The target is Cas2 from Clostridia, a CRISPR-associated endoribonuclease. The site of interest lies mainly on its beta strands, where hydrophobic side chains offer a packing surface and exposed backbone offers hydrogen bonds.

Target sequence: MGNNNERDNDFAKDMDNVEEIEEKRKYLVVVIYDIVDDRRRLKMAKFLKGFGFRVQRSCFECILDMSLYKKLIDQIENYISDEDLLRVYRLTGNMEVKAWGDIKMIEDDDFLIL

The binder is a nanobody, numbered sequentially rather than by an antibody scheme, and it starts as: QVQLQESGGGLVQAGGSLRLSCAASGITSPFYLMAWYRQTPGKQRERIAIIFRGGYTEYVDSVKGRFTISRDDAKNTMYLQMNSLIPEDTAVYYCNLILIGISGIQNFWGRGTQVTVSS

A model of the two together, with the target as the first chain:
């Protein structure tokens, strides 16, 4: 029965060959962090300069293809500790998020807005 | 609380132009994205353009080359310049603001402005 209509995950709306096209496509990645240690914070900023531009004190915008995005995700853990907070947002059609640190996610995105 | 006010909609002939504005107030986060969506009757709301604080923009193919999104951070205002309008652009246009933060995201929407393109 057609549960292909799950809006959020939808492989059924885009054919399998879209994945190869997405590998060549670039998209925006936003990195936001709150790093407690000054040295570690400076190392994170230096790391992120290899991927994009600082737009705020602890916020970078990066334009990445899939290969660079995977590299960012794989390496970024080296620049945080358990006391730090990190969010990496990727704009794809939906906003994809990867999160590190002990914070509850705000659930108001689509349904709690006013 | 964030509030969004769209303006600039109306009736225009095909081939014409309109400029939409979205003024934002009550912004409490240093980082936010802004986007334009549109919705025709019977269809889902579609994001047609988005602009990031650093100036990066994206458009859907159907408006690329004809529409230009821009922002004025000093006024917390976003614009959509719509050129070479065609009847298929007829829709309610919505301003969207996304606060992006360390604890999550929050979406805010305007009430919409009607754009009608006559043939």
């Amino acid at each position: 029965m057609g549960n292909n209509n799950e809006r959020d995950n939808d492989f059924a709306k885009d054919m399998d060959n879209v994945e190869e096209i997405e590998e060549k496509r670039k998209y925006l990645v936003v990195v936001i962090y709150d790093i407690v240690d000054d040295r570690r914070r400076l190392k994170m900023a230096k790391f992120l300069k290899g991927f994009g531009f600082r737009v705020q004190r602890s916020c970078f915008e990066c334009i990445l293809d899939m290969s660079l995005y995977k590299k960012l995700i794989d390496q970024i853990e080296n620049y945080i500790s358990d006391e730090d907070l990190l969010r990496v947002y990727r704009l794809t059609g939906n906003m994809e998020v990867k999160a590190w640190g002990d914070i509850k996610m705000i659930e108001d995105d689509d349904f709690l807005i006013l | 609380q964030v509030q969004l006010q769209e303006s600039g909609g109306g009736l225009v002939q095909a081939g014409g132009s309109l400029r939409l504005s979205c003024a934002a107030s009550g912004i409490t986060s240093p980082f936010y994205l802004m986007a334009w969506y549109r919705q025709t009757p019977g269809k889902q709301r579609e994001r047609i353009a988005i602009i990031f604080r650093g100036g990066y923009t994206e458009y859907v193919d159907s408006v690329k080359g004809r529409f230009t999104i821009s922002r004025d951070d000093a006024k917390n205002t976003m614009y959509l310049q719509m050129n070479s309008l065609i009847p298929e652009d007829t829709a309610v246009y919505y301003c969207n603001l996304i606060l992006i933060g360390i604890s999550g995201i929050q979406n805010f929407w305007g009430r919409g402005t009607q754009v009608t393109v006559s043939s």

All structures here are computed, and each reported effect rests on a prediction of interface quality, not a measurement. Each design mutates the best one so far, called the parent.

## Design 1: R53N/Y56Q/E58Q

In the binder's CDR2, Arg53 lies against target Gln56 and makes a backbone hydrogen bond to target Glu61. Tyr56 covers target Leu28 and Ile63, while Glu58 has no lasting contact. On this prediction, R53N/Y56Q/E58Q would make binding weaker, so the parent stays. No reliable pose emerges, though losing the ring over a hydrophobic patch is a plausible cost.

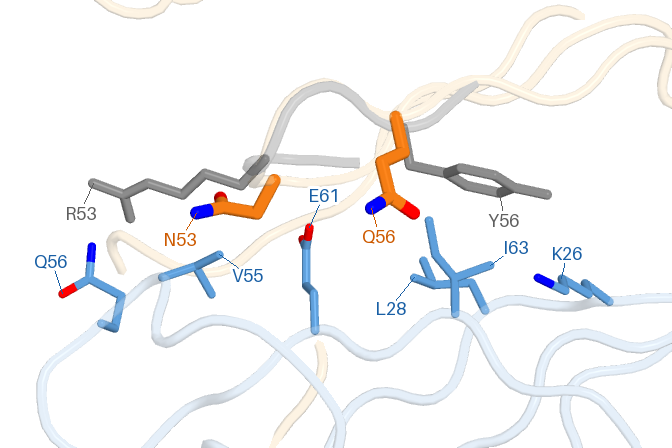
Y56Q and R53N overlaid on the parent's pose, with old side chains gray, new ones orange, and target residues, including Leu28, Gln56 and Ile63, blue. Here and below, any dashes link polar atoms that lie close in one sampled model; some don't hold up in repeat predictions, and the text doesn't count them.

## Design 2: F31K/G55H/G101F

Phe31 in CDR1 sits among target Val30, Val55, Cys59 and Glu61. Binder Gly55 grazes that glutamate, and Gly101 in CDR3 makes a backbone hydrogen bond to target Tyr89. The predicted effect on affinity is strongly detrimental. The variant cannot be placed confidently; charge in a mostly nonpolar spot or bulk replacing glycine could be responsible.

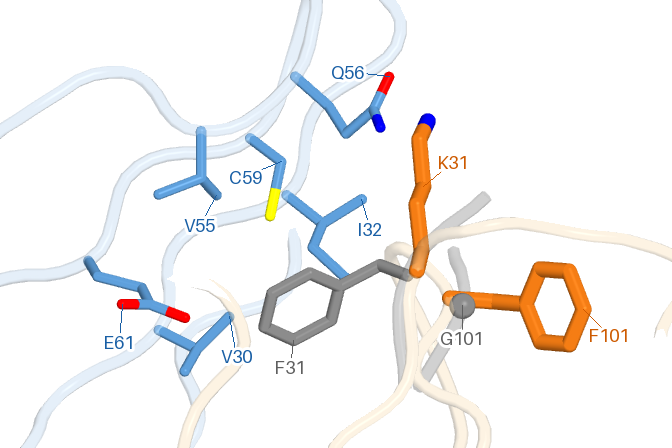
F31K and G101F overlaid on the parent's pose, near target Val30, Ile32 and Val55.

## Design 3: F52A

Phe52 in CDR2 presses against target Leu28, Val30, Glu61 and Leu91. F52A is likely a large improvement, and becomes the parent. Ala52 keeps only target Leu28, but the binder shifts: its Leu33 now also meets that leucine, and its framework Arg47 hydrogen-bonds to the backbone of target Thr92. The ring probably prevented a better overall fit, so a residue with many contacts can still be an obstacle.

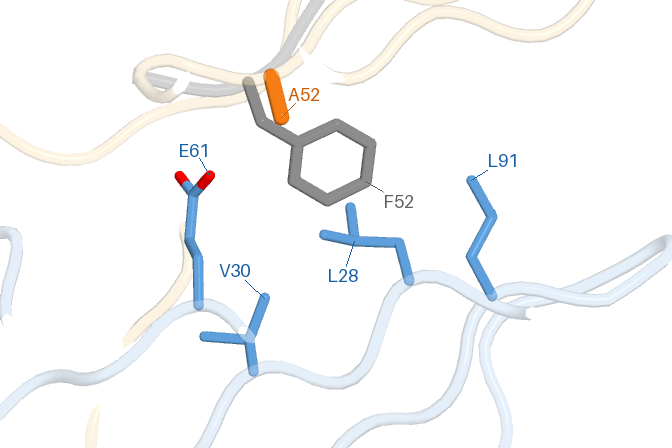
F52A beside target Leu28, Val30, Glu61 and Leu91.

## Design 4: Y56W/I100E/G104F

Binder Tyr56 covers target Leu28 and Ile63. In CDR3, Ile100 rests on target Ile32 and Tyr89, and Gly104 brushes the latter. Introduced together, these mutations give a predicted affinity that is severely compromised. With no dependable pose, buried charge and crowding both remain possible explanations.

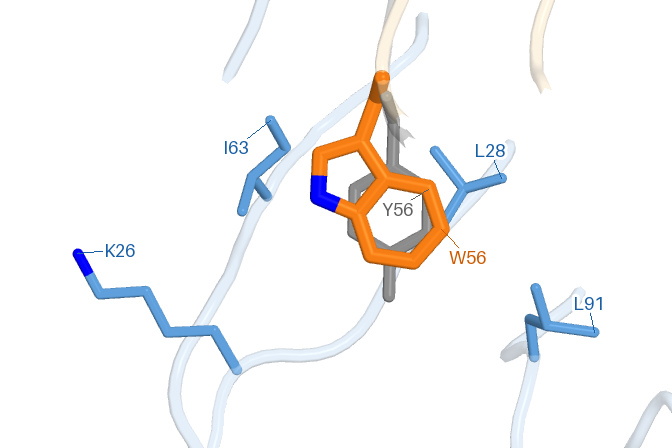
Y56W overlaid on the parent's pose, near target Leu28 and Ile63.

## Design 5: R53L/I100L/I105A

Binder Arg53 makes a backbone hydrogen bond to target Glu61. Binder Ile100 and Ile105 share target Tyr89, with Ile100 also touching target Ile32. This variant is predicted to be a stronger binder than the parent, and replaces it. Leu53 lies against target Val55 and Gln56, Leu100 spans target Val30, Tyr89 and Met95, and Ala105 retains the tyrosine contact. The leucines may fit these largely nonpolar surfaces better, but no mutation can be credited alone.

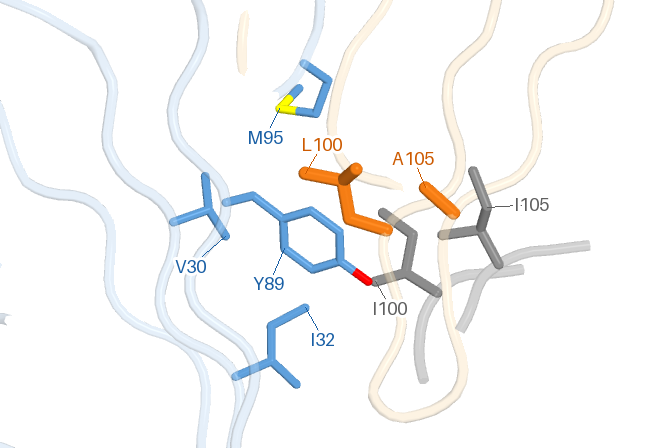
I100L and I105A beside target Val30, Ile32, Tyr89 and Met95.

## Design 6: L33V/Y56I/I102L

Binder Leu33 touches target Leu28, and Tyr56 covers target Leu28 and Ile63. Ile102 in CDR3 nestles among target Ile32, Tyr33, Leu85 and Leu86, with a backbone hydrogen bond to target Arg87. On this prediction, the mutations would make binding much weaker. The pose moves, Leu102 loses target Leu86, and binder Leu100 loses target Met95. Val33 and Ile56 add target Leu91 and Glu61, respectively, apparently without compensating.

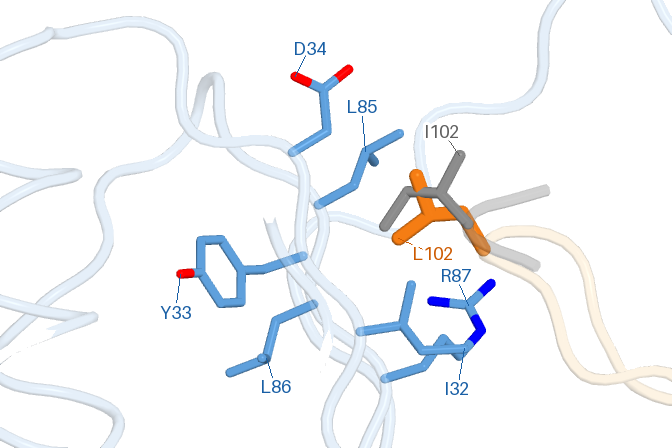
I102L beside target Ile32, Tyr33, Leu85 and Leu86.

## Design 7: Y56I

Now binder Tyr56, over target Leu28 and Ile63, changes alone. The computed effect on affinity is strongly detrimental. Ile56 reaches the same partners, but the binder shifts, suggesting that a branched side chain cannot supply the ring's flat packing surface. This mutation could be enough to explain Design 6.

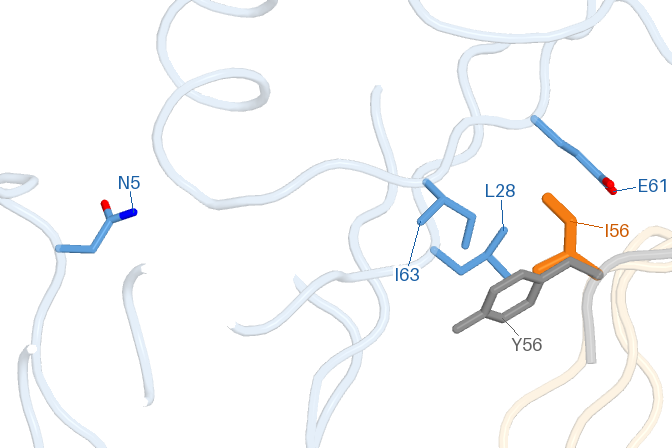
Y56I beside target Leu28, Glu61 and Ile63.

## Design 8: F31Y/I98L/G101T

In this parent, neither Phe31 nor Ile98 contacts the target consistently, while Gly101 makes its backbone hydrogen bond to target Tyr89. F31Y/I98L/G101T is likely an improvement, and is carried forward. Tyr31 settles among target Val30, Val55, Cys59 and Glu61, and hydrogen-bonds to the glutamate. Leu98 grazes target Met95, and Thr101 keeps the backbone bond. Tyrosine's hydroxyl may anchor the ring, although its contribution is not isolated.

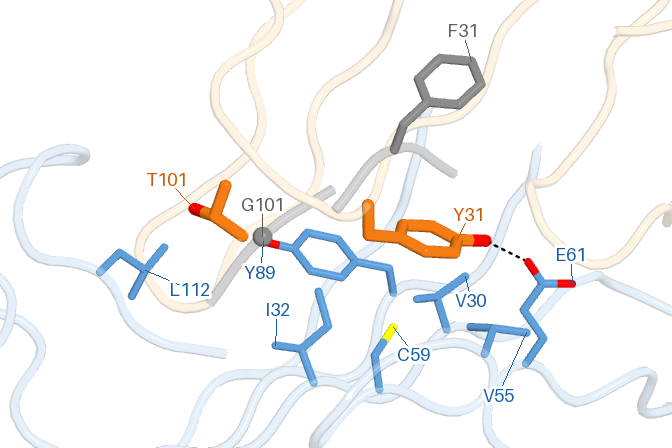
F31Y and G101T beside target Val30, Val55, Glu61 and Tyr89.

## Design 9: L100I/I102L/A105I

In CDR3, Leu100 spans target Val30, Tyr89 and Met95, Ile102 occupies the patch around target Leu86, and Ala105 brushes target Tyr89. These mutations give a modelled affinity that is compromised. Ile100 trades target Val30 and Met95 for Ile32 and Leu91, Leu102 loses target Leu86, and binder Arg47 releases target Thr92. These losses seem to outweigh Ile105 reaching target Met95 and Leu112.

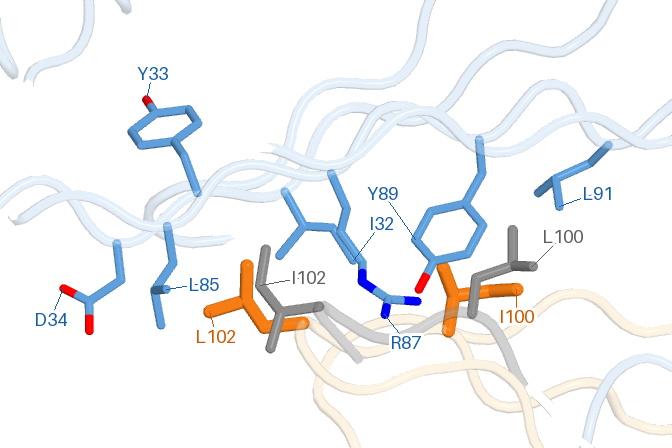
I102L and L100I beside target Ile32, Leu85, Tyr89 and Leu91.

## Design 10: Y56F

This mutation removes the hydroxyl from binder Tyr56, which covers target Leu28 and Ile63. The Y56F variant is predicted to bind about as well as the parent, which is retained. Phe56 keeps both contacts, implying that the ring matters more than its hydroxyl.

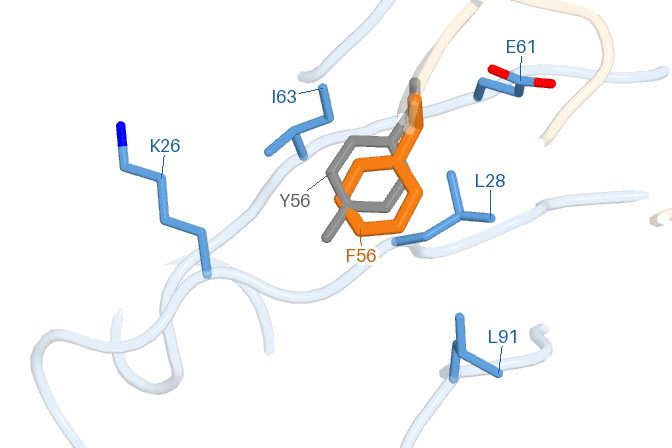
Y56F beside target Leu28 and Ile63.

## Design 11: L100Y/G104M/A105V

These binder positions surround target Tyr89: Leu100 lies against it, Gly104 makes a backbone hydrogen bond to it, and Ala105 skims it. On this prediction, L100Y/G104M/A105V would make binding much weaker. The pose is uncertain, but every replacement is larger, so CDR3 may no longer fit against the strand.

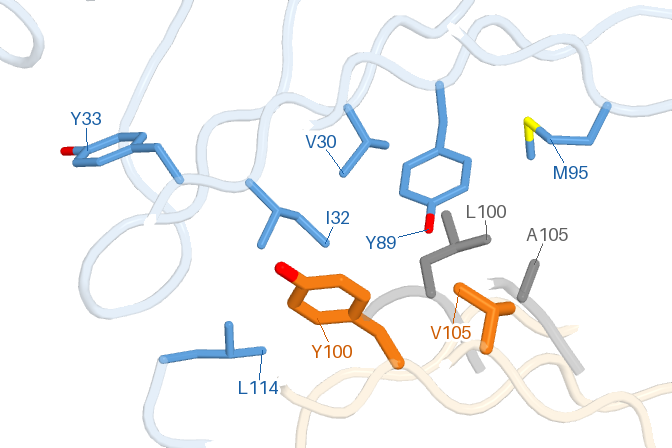
L100Y and A105V overlaid on the parent's pose, near target Val30, Tyr89 and Met95.

## Design 12: Y56L/L100F/I102Y

Binder Tyr56, Leu100 and Ile102 cover the patches around target Leu28, Val30 and Leu86, respectively. The expected effect on affinity is strongly detrimental. Each replacement loses that partner; Phe100 also loses target Met95, and Tyr102 reaches target Asp34 but gives up the backbone bond to target Arg87. Shape appears to matter as well as hydrophobicity.

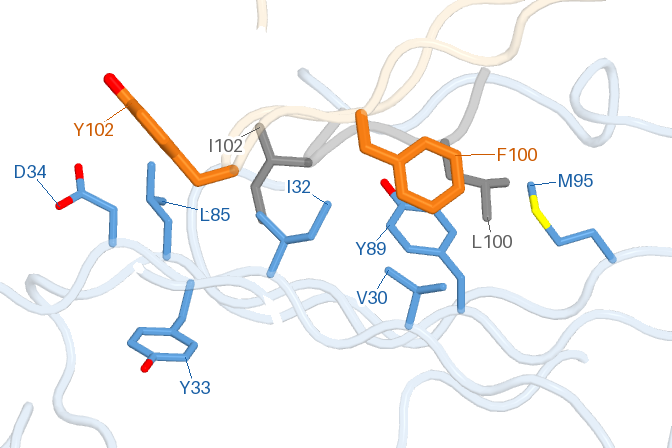
I102Y and L100F beside target Val30, Ile32, Asp34 and Tyr89.

## Design 13: T101I

Binder Thr101 makes a backbone hydrogen bond to target Tyr89. T101I is likely a major setback. No trustworthy pose is available to explain why. Both residues branch at the beta carbon, so the extra bulk or missing hydroxyl is the more probable cause.

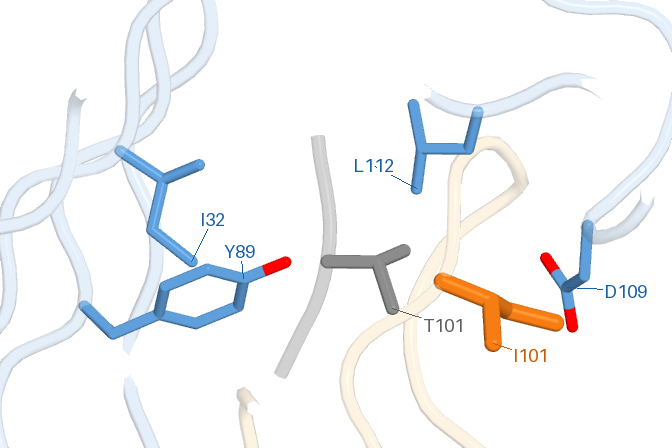
T101I overlaid on the parent's pose, near target Ile32, Tyr89, Asp109 and Leu112.

## Design 14: P30G/I102L/S103R

Binder Pro30 rests on target Gln56, Ile102 fills the patch around target Leu86, and Ser103 grazes target Arg87. Together, these mutations give a predicted affinity that is roughly conserved, and the parent stays. Gly30 makes a backbone hydrogen bond to target Gln56, Leu102 keeps the patch, and Arg103 meets target Phe111. Losses elsewhere, including binder Ile50 against target Leu91, may cancel the gains.

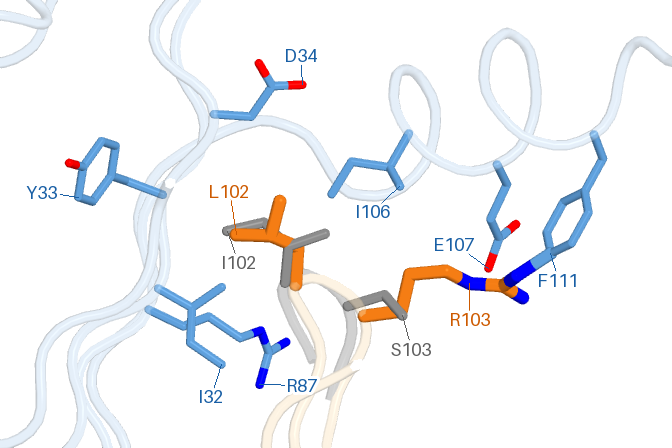
I102L and S103R beside target Ile32, Arg87 and Phe111.

## Design 15: G55V/L100E/A105G

Binder Gly55 and Ala105 lightly touch target Glu61 and Tyr89, respectively, while Leu100 spans target Val30, Tyr89 and Met95. This variant is expected to be a far weaker binder than the parent. Its placement is unresolved. As in Design 4, burying glutamate at position 100 may be costly, though neither design tests that alone.

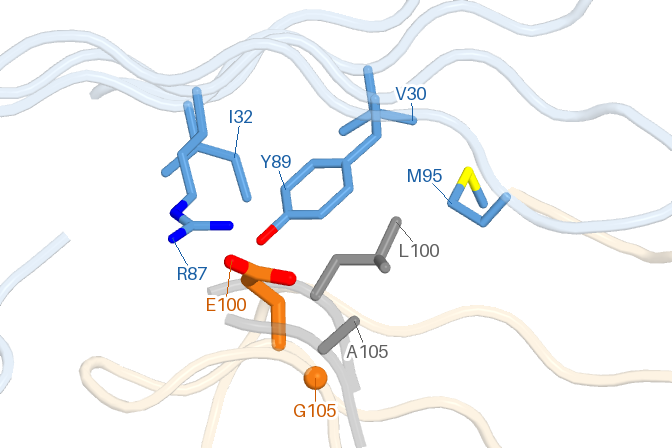
L100E and A105G overlaid on the parent's pose, near target Val30, Tyr89 and Met95.

## Design 16: I50E/Y56M/I102L

Binder Ile50 touches target Leu91, Tyr56 covers target Leu28 and Ile63, and Ile102 sits by target Leu86. On this prediction, I50E/Y56M/I102L would make binding weaker. Met56 and Leu102 keep the old partners, but Glu50 finds no stable contact, and the shifted binder loses its hydrogen bond to target Thr92. A carboxylate probably makes a poor neighbour for the target's leucine.

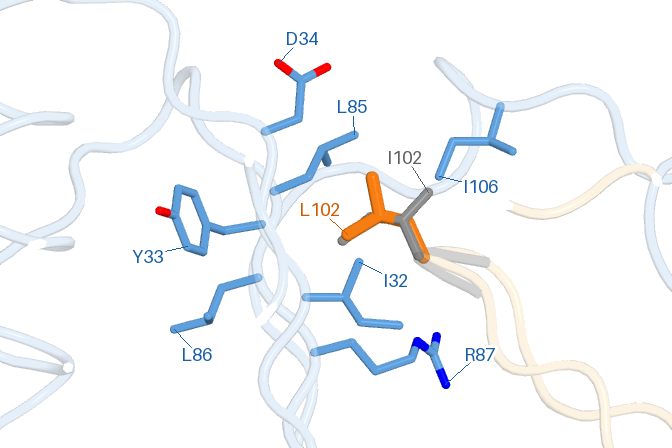
I102L beside target Ile32, Leu85, Leu86 and Ile106.

## Design 17: T101L

Leucine replaces binder Thr101, which has the backbone hydrogen bond to target Tyr89. The modelled effect on affinity is strongly detrimental. Leu101 holds no consistent contact, and as the pose moves, binder Leu33 and Ala52 leave target Leu28 and binder Ile50 leaves target Leu91. A larger hydrophobic residue here seems to unsettle the other loops too.

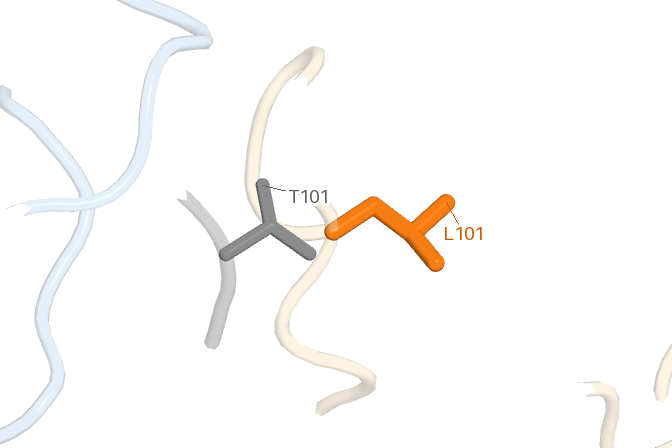
T101L, with the parent overlaid on the new pose.

## Design 18: A52Y/L100F/Q106R

Binder Ala52 touches target Leu28, Leu100 spans target Val30, Tyr89 and Met95, and binder Gln106 has no regular partner. A52Y/L100F/Q106R is likely a major setback. No convincing pose results. Restoring a ring at position 52 may undo the benefit of F52A, and Phe100 may also fit poorly.

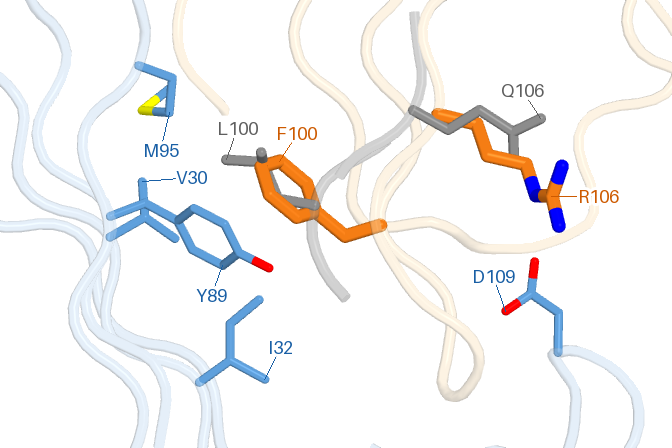
L100F and Q106R overlaid on the parent's pose, near target Tyr89, Met95 and Asp109.

## Design 19: L100V

This mutation shortens binder Leu100, which bridges target Val30, Tyr89 and Met95. Introduced alone, L100V gives a predicted affinity that is severely compromised. The pose is uncertain, but valine may be too short to span the patch. Branching alone seems an insufficient explanation, since designs with Ile100 can still dock.

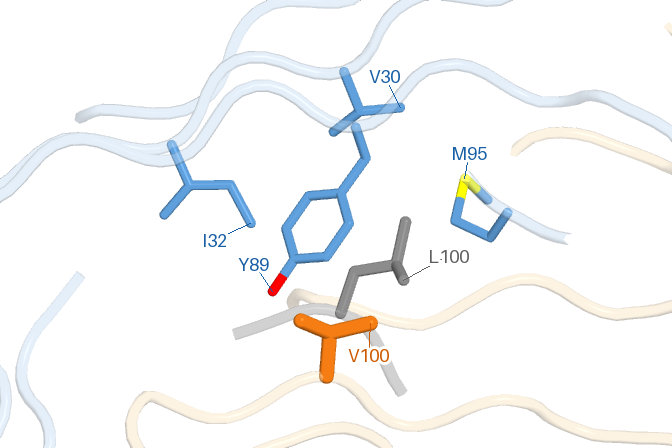
L100V overlaid on the parent's pose, near target Val30, Ile32, Tyr89 and Met95.

## What the predictions favor

The best overall is Design 8, which carries F31Y/F52A/R53L/I98L/I100L/G101T/I105A. Its interface is confidently modelled, and it is predicted to bind far better than the start.

Final sequence: QVQLQESGGGLVQAGGSLRLSCAASGITSPYYLMAWYRQTPGKQRERIAIIALGGYTEYVDSVKGRFTISRDDAKNTMYLQMNSLIPEDTAVYYCNLLLLTISGAQNFWGRGTQVTVSS

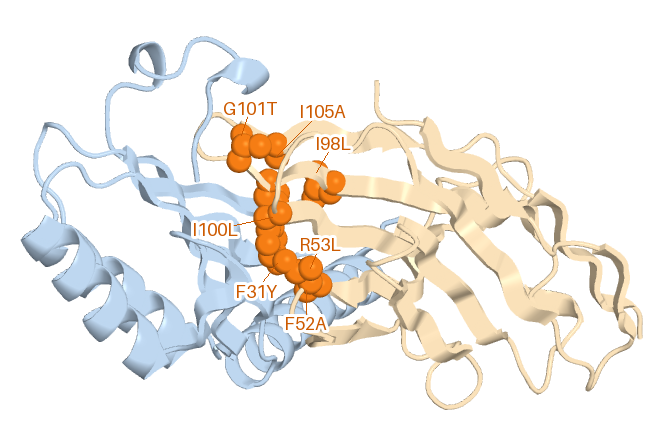
The final complex, with the target pale blue, the binder pale orange, and side chains that differ from the start as orange spheres.

The predictions favor closely fitted hydrophobic side chains supported by backbone hydrogen bonds. In CDR3, that means leucine at 100 across target Val30, Tyr89 and Met95, and isoleucine at 102 among target Ile32, Tyr33, Leu85 and Leu86, with leucine tolerated in one combination. Binder Thr101, Ile102 and Gly104 supply backbone bonds to target Arg87 and Tyr89, and position 101 does best as threonine or glycine.

In the other loops, they favor tyrosine at 31 beside target Glu61, a small residue at 52, and tyrosine or phenylalanine at 56 over target Leu28 and Ile63. Binder Leu33, Ile50 and Leu53 add nonpolar packing, while its Leu53, Gly54 and Arg47 contribute hydrogen bonds.

The clearest things to avoid, each tested alone, are phenylalanine at 52, isoleucine at 56, valine at 100, and isoleucine or leucine at 101. Glutamate at 50 or 100, aromatics at 100 or 102, and bulk at 55 or 104 also look unfavorable, although that evidence comes only from combined mutations.